# Side-chain swaps in a minibinder against the PARP1 WGR domain

The target was the WGR domain of chicken poly [ADP-ribose] polymerase 1 (PARP1).

Target sequence: SAHVFEKGGKIFSATLGLVDIVKGTNSYYKLQLLEDDRESRYWVFRSWGRVGTVIGSNKLEQMPSKEDAVEHFLNLYEEKTGNSWHSKNFTKYPKKF

Starting binder sequence: PSELDRIFLRIHAAFNRIIDIIFNALARAGKYSKQMIDNGRDKAKERVDDFLADLELEFKKLQ

All structures were predicted, and every binding outcome was computed from those structures rather than measured.

## D5W and E56N

In the starting binder, Asp5 on helix 1 rested against target Val54, while Glu56 on helix 2 touched target Thr53 and hydrogen-bonded to the Val54 backbone. The D5W/E56N mutant was expected to bind far more weakly. It could not be placed reliably on the target, so neither swap could be singled out. The starting sequence remained the working design.

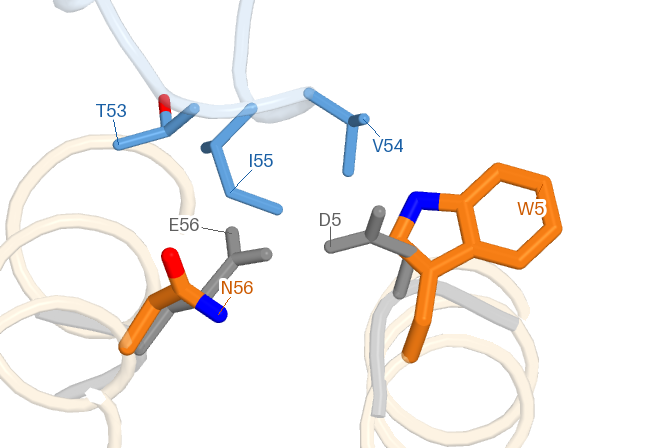
D5W and E56N beside target Thr53, Val54 and Ile55, with old side chains in gray, new ones in orange and target residues in blue. Throughout, dashed lines are the polar contacts of just the one model drawn; the text follows the consensus of the predictions, so the two can differ.

## L26I and L57Q

Binder Leu26 had no consistent target contact, whereas Leu57 lay against target Thr25 and Thr53. With L26I and L57Q, the binder was expected to bind more tightly, and this mutant became the working design. Gln57 kept the Thr53 contact and added a hydrogen bond to target Arg50, which leucine cannot make. Ile26 remained unengaged, making that bond a plausible explanation, although the swaps were not tested separately.

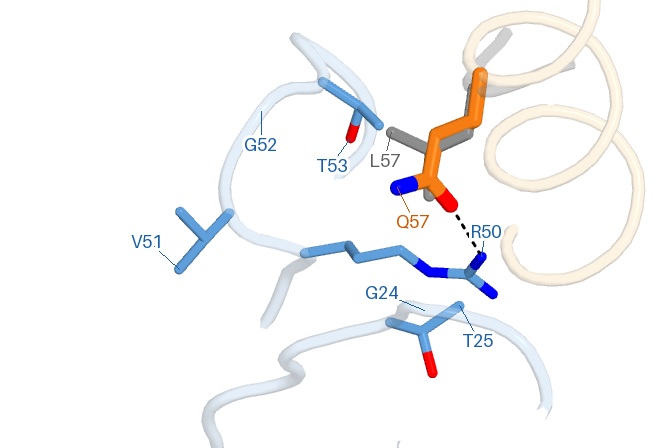
L57Q near target Thr25, Arg50 and Thr53.

## D49W

Binder Asp49 hydrogen-bonded to target Trp48 and leaned on Ile55. The D49W mutant's predicted affinity decreased sharply, and the swap was dropped. No dependable bound arrangement emerged, possibly because an indole ring was too bulky for this central position.

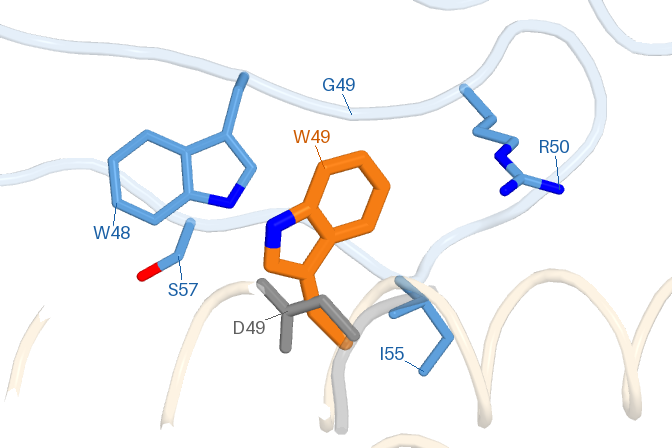
D49W among target Trp48, Arg50, Ile55 and Ser57.

## D5Y, L9M and Q57Y

Binder Asp5 and Leu9 both touched target Val54, and Gln57 engaged target Arg50 and Thr53. When D5Y, L9M and Q57Y were introduced, modelled binding declined steeply, so none was retained. The binder's placement was too uncertain to assign contacts. The tyrosines may have crowded the target loop carrying Thr53 and Val54.

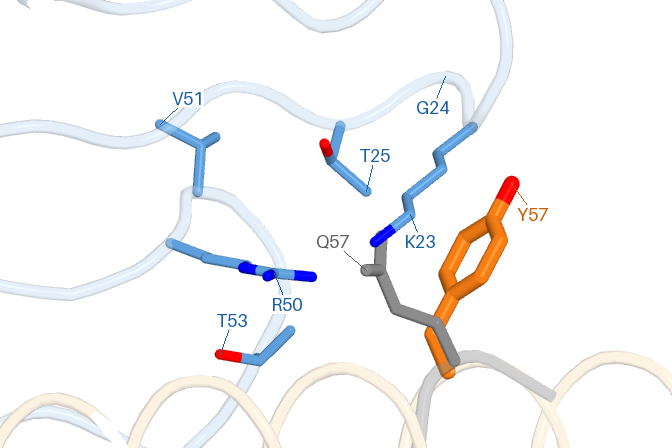
Q57Y near target Thr25, Arg50 and Thr53.

## D50Y

Binder Asp50 only grazed target Arg50. The D50Y mutant was predicted to bind less avidly than the working design and was set aside. Tyr50 lay against target Trp48, Gly49 and Arg50, and binder Asp42 and Glu46 gained contacts. However, binder Asp49 lost target Ile55, and binder Glu56 lost target Thr53 and Val54. Accommodating the ring may have shifted the helix, besides removing a negative charge near an arginine.

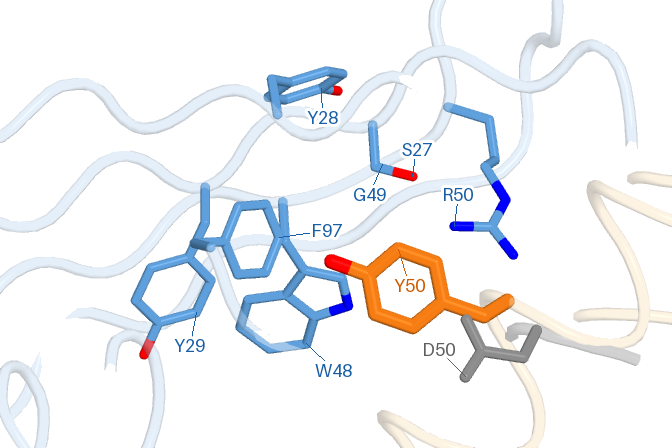
D50Y beside target Trp48, Gly49 and Arg50.

## D54E and E56M

Binder Asp54 formed salt bridges with target Lys23 and Arg50, while Glu56 held target Thr53 and the Val54 backbone. Judging by the prediction, the D54E/E56M mutant probably bound less strongly, and it was not kept. Met56 settled against target Val54 and Ile55, but Glu54 lost both salt bridges and merely brushed Arg50. Since glutamate preserves the charge, its extra length may have been the difficulty, though Met56 could also have contributed.

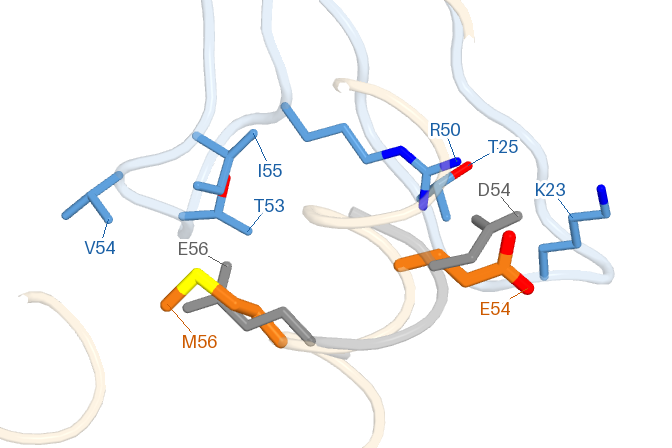
D54E and E56M with target Lys23, Arg50, Val54 and Ile55.

## A53Y

Binder Ala53 nestled against target Arg50 and Ile55. The A53Y mutant was expected to bind more weakly than the working design, so alanine stayed. The model gave no trustworthy placement. A space suited to a methyl group probably could not accept an aromatic ring.

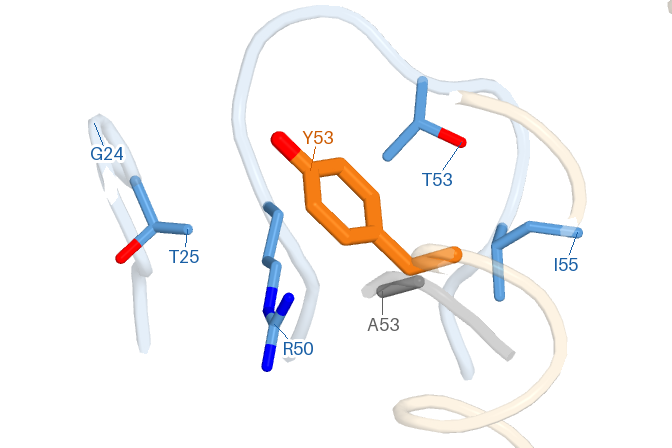
A53Y near target Thr25, Arg50, Thr53 and Ile55.

## H12I and D50E

Binder His12 rested on target Ile55, and Asp50 sat just within reach of target Arg50. With H12I and D50E, the binder was expected to bind less tightly, and both swaps were discarded. Ile12 made only glancing contact with Ile55, while the longer Glu50 engaged Arg50 no better. Looser packing was one possible cause, as binder Gln57 also left target Thr53, although it gained a hydrogen bond to the target's Gly24 backbone.

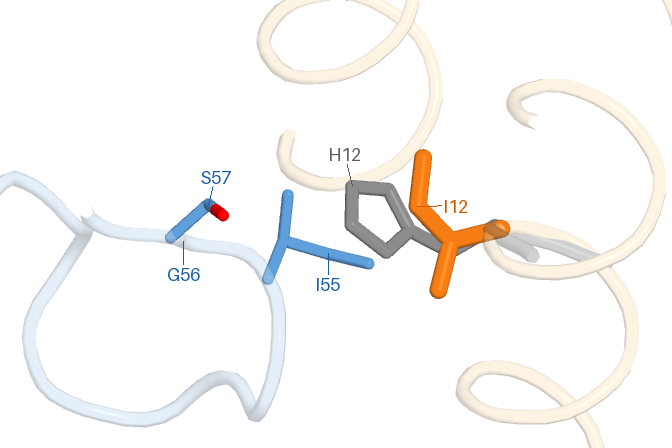
H12I beside target Ile55, Gly56 and Ser57.

## D42W, D50E and E56W

Binder Asp42 formed salt bridges with target Arg46 and Lys59, close to the like-charged Glu61. Binder Asp50 skimmed target Arg50, and Glu56 held target Thr53 and Val54. The D42W/D50E/E56W mutant's computed affinity decreased, leaving the working design unchanged. Trp42 lay on target Trp48 and Lys59, Trp56 lay on target Gly52 and Thr53, and Glu50 formed a salt bridge with Arg50. These gains apparently did not repay the loss of Asp42's salt bridges and Glu56's hydrogen bond.

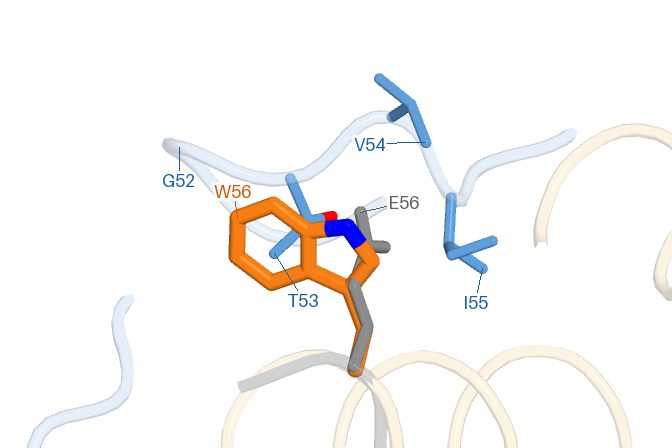
E56W along target Gly52, Thr53, Val54 and Ile55.

## E46Q and D49L

Binder Glu46 paired with target Lys80 near the like-charged Glu79, and Asp49 contacted target Trp48 and Ile55. When E46Q and D49L were introduced, predicted binding held roughly steady, and the working design stayed as it was. Leu49 fitted against target Ile55 and Gly56, while Gln46 took over hydrogen bonding to Trp48. This exchange may have offset the salt bridges lost at binder positions 42, 43 and 46.

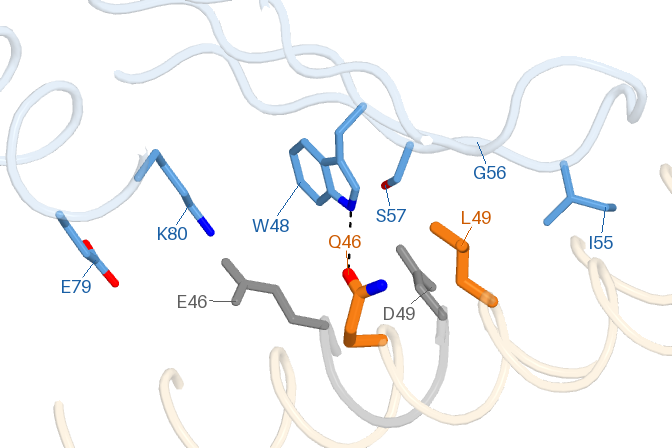
E46Q and D49L with target Trp48, Ile55, Gly56, Glu79 and Lys80.

## A53D

The methyl group of binder Ala53 touched target Arg50 and Ile55. The A53D mutant was predicted to bind far less avidly than the working design and was rejected. Its position on the target was uncertain. Despite the nearby arginine, a carboxylate probably lacked room and was costly to bury beside isoleucine.

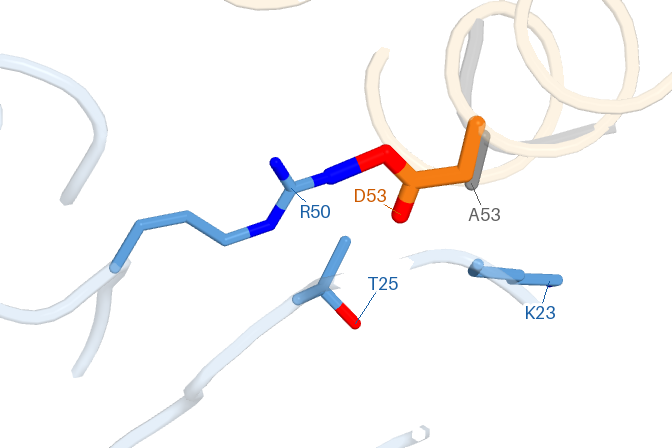
A53D near target Lys23, Thr25 and Arg50, with the old binder superimposed on the new pose.

## H12K, F15M and E56L

Binder His12 touched target Ile55, Phe15 had no lasting contact, and Glu56 engaged target Thr53 and Val54. By prediction, the H12K/F15M/E56L mutant bound much more strongly, and it became the working design.

Lys12 hydrogen-bonded to target Ser57, Leu56 rested on Ile55, and Met15 stayed unengaged. Elsewhere, binder Asp42 and Glu46 gained packing against target Lys59 and Trp48, respectively, while binder Lys43, Leu52 and Lys60 lost interactions. A flexible donor reaching the serine and a leucine covering the hydrophobic isoleucine may have complemented each other, but no swap was isolated.

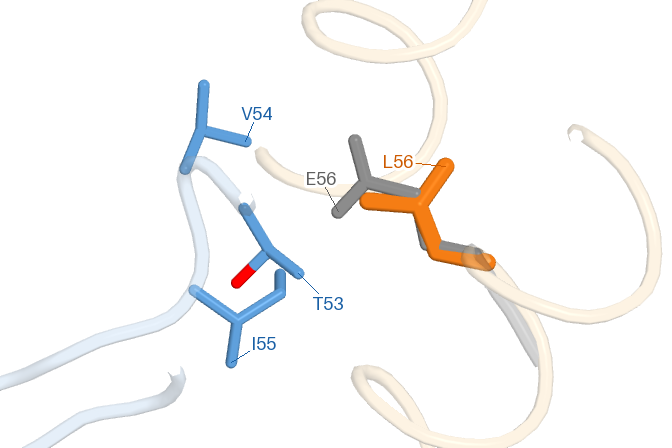
E56L beside target Thr53, Val54 and Ile55.

## D5E, K43Y and D50Y

Binder Asp5 touched target Val54, while Lys43 and Asp50 made marginal contact with target Glu79 and Arg50, respectively. The D5E/K43Y/D50Y mutant was expected to bind more weakly than the working design and was not carried forward. Glu5 kept Val54, Tyr43 found no regular partner, and Tyr50 lay against target Gly49 and Arg50. Binder Phe8 and Asp49 gained packing, but Leu9 and Asp42 lost some. As with D50Y alone, the ring may have gained its contacts at the expense of others.

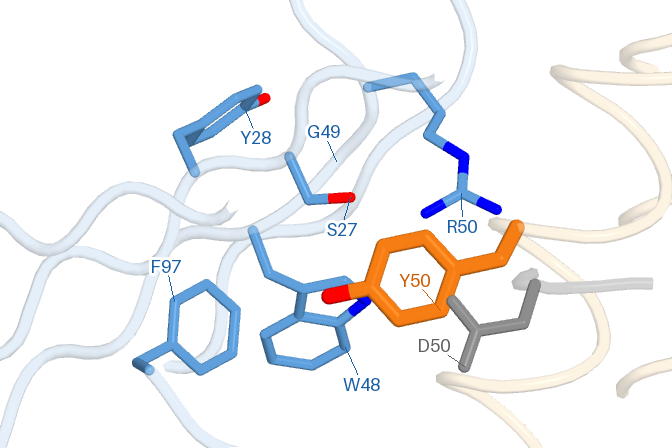
D50Y near target Tyr28, Trp48, Gly49 and Arg50.

## L9F, D42T and A53F

Binder Leu9 touched target Val54, Asp42 paired with target Arg46 and Lys59, and Ala53 sat against target Arg50 and Ile55. With L9F, D42T and A53F, the binder was expected to bind far less tightly, and the swaps were dropped. No reliable complex was obtained. Crowding at position 53 would agree with A53Y and A53D, although removing Asp42's charge or enlarging Leu9 could also have mattered.

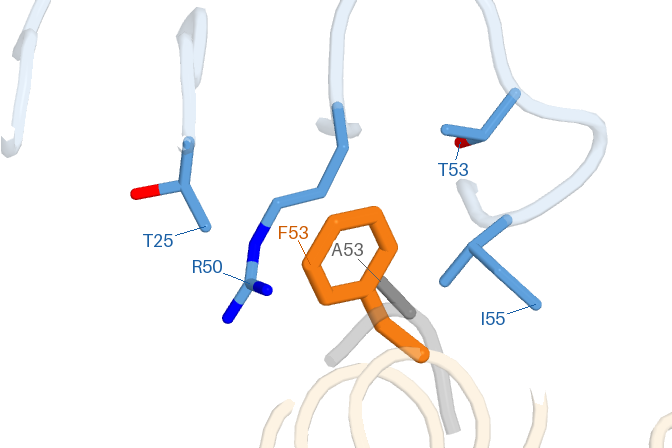
A53F among target Thr25, Arg50, Thr53 and Ile55.

## D5E, F8I and R10Q

Binder Asp5 lay against target Val54, Phe8 grazed target Ile55, and Arg10 had no persistent contact. The D5E/F8I/R10Q mutant's predicted affinity decreased greatly, so the working design was retained. Contacts at the swapped positions were essentially unchanged and did not explain the drop. On the other helix, binder Gln57 traded target Arg50 and Thr53 for the Lys23 backbone, suggesting an indirect shift.

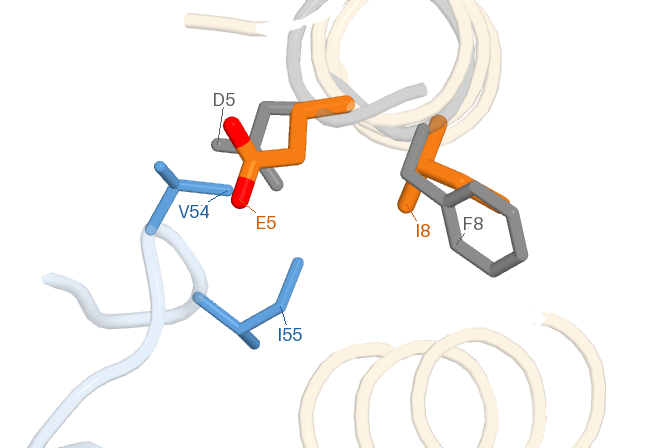
D5E and F8I beside target Val54 and Ile55.

## N39D

Binder Asn39 made no stable contact with the target. When N39D was introduced, predicted binding improved, and the swap was kept. Asp39 lay near target Glu79, a like-charge pairing that did not explain the gain. The added negative charge may have suited the largely basic target face at longer range.

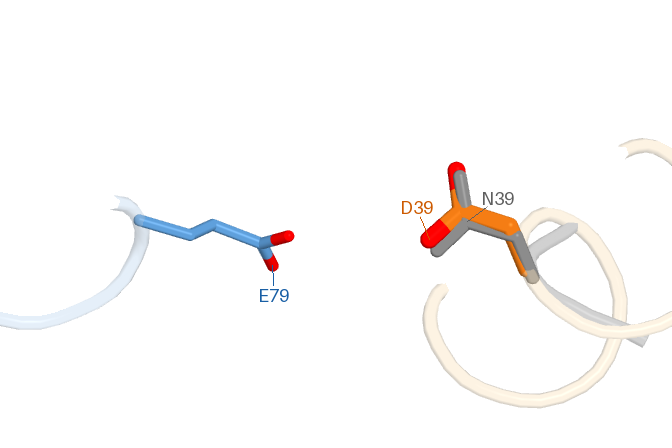
N39D near target Glu79.

## The design with H12K, F15M, L26I, N39D, E56L and L57Q

The best design overall carried these six swaps. It had a confidently modelled interface and was predicted to bind far more tightly than the starting binder.

Final sequence: PSELDRIFLRIKAAMNRIIDIIFNAIARAGKYSKQMIDDGRDKAKERVDDFLADLLQEFKKLQ

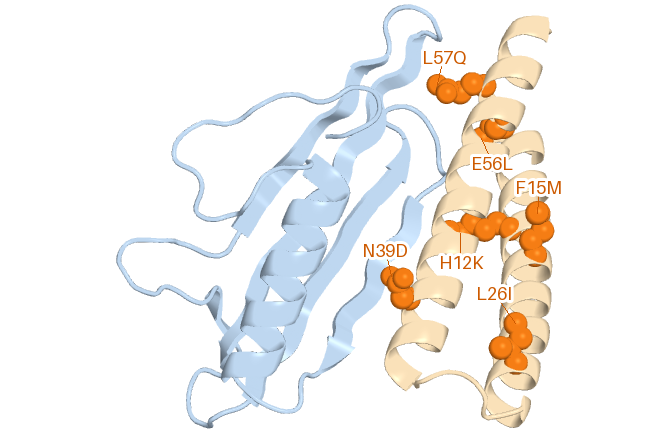
The final complex, with the target in pale blue, the binder in pale orange and side chains that differ from the start as orange spheres.

## What the predictions favored

The predictions favored an acidic helix 2 facing the target's basic residues. In the final model, binder Asp42 paired with target Arg46 and Lys59, Glu46 with target Lys80, Asp50 with target Arg50, and Asp54 with target Lys23 and Arg50. Aspartate was also preferred to asparagine at binder position 39, without a direct partner.

Around the target's Val54 and Ile55 loop, the favored design used small or aliphatic side chains: binder Asp5 and Leu9 against Val54, and Ala53 and Leu56 against Ile55. Hydrogen bonds flanked this patch, linking binder Lys12 to target Gly56 and Ser57, Asp49 to target Trp48 and Ser57, and Gln57 to target Arg50. Leucine was tolerated at binder position 49 alongside Gln46.

The clearest things to avoid in the binder, each tested alone, were a bulky or acidic replacement for Ala53, tryptophan at 49 and tyrosine at 50. More broadly, every mutant that introduced an aromatic residue or lengthened an aspartate to glutamate was predicted to bind more weakly, although most carried other swaps as well.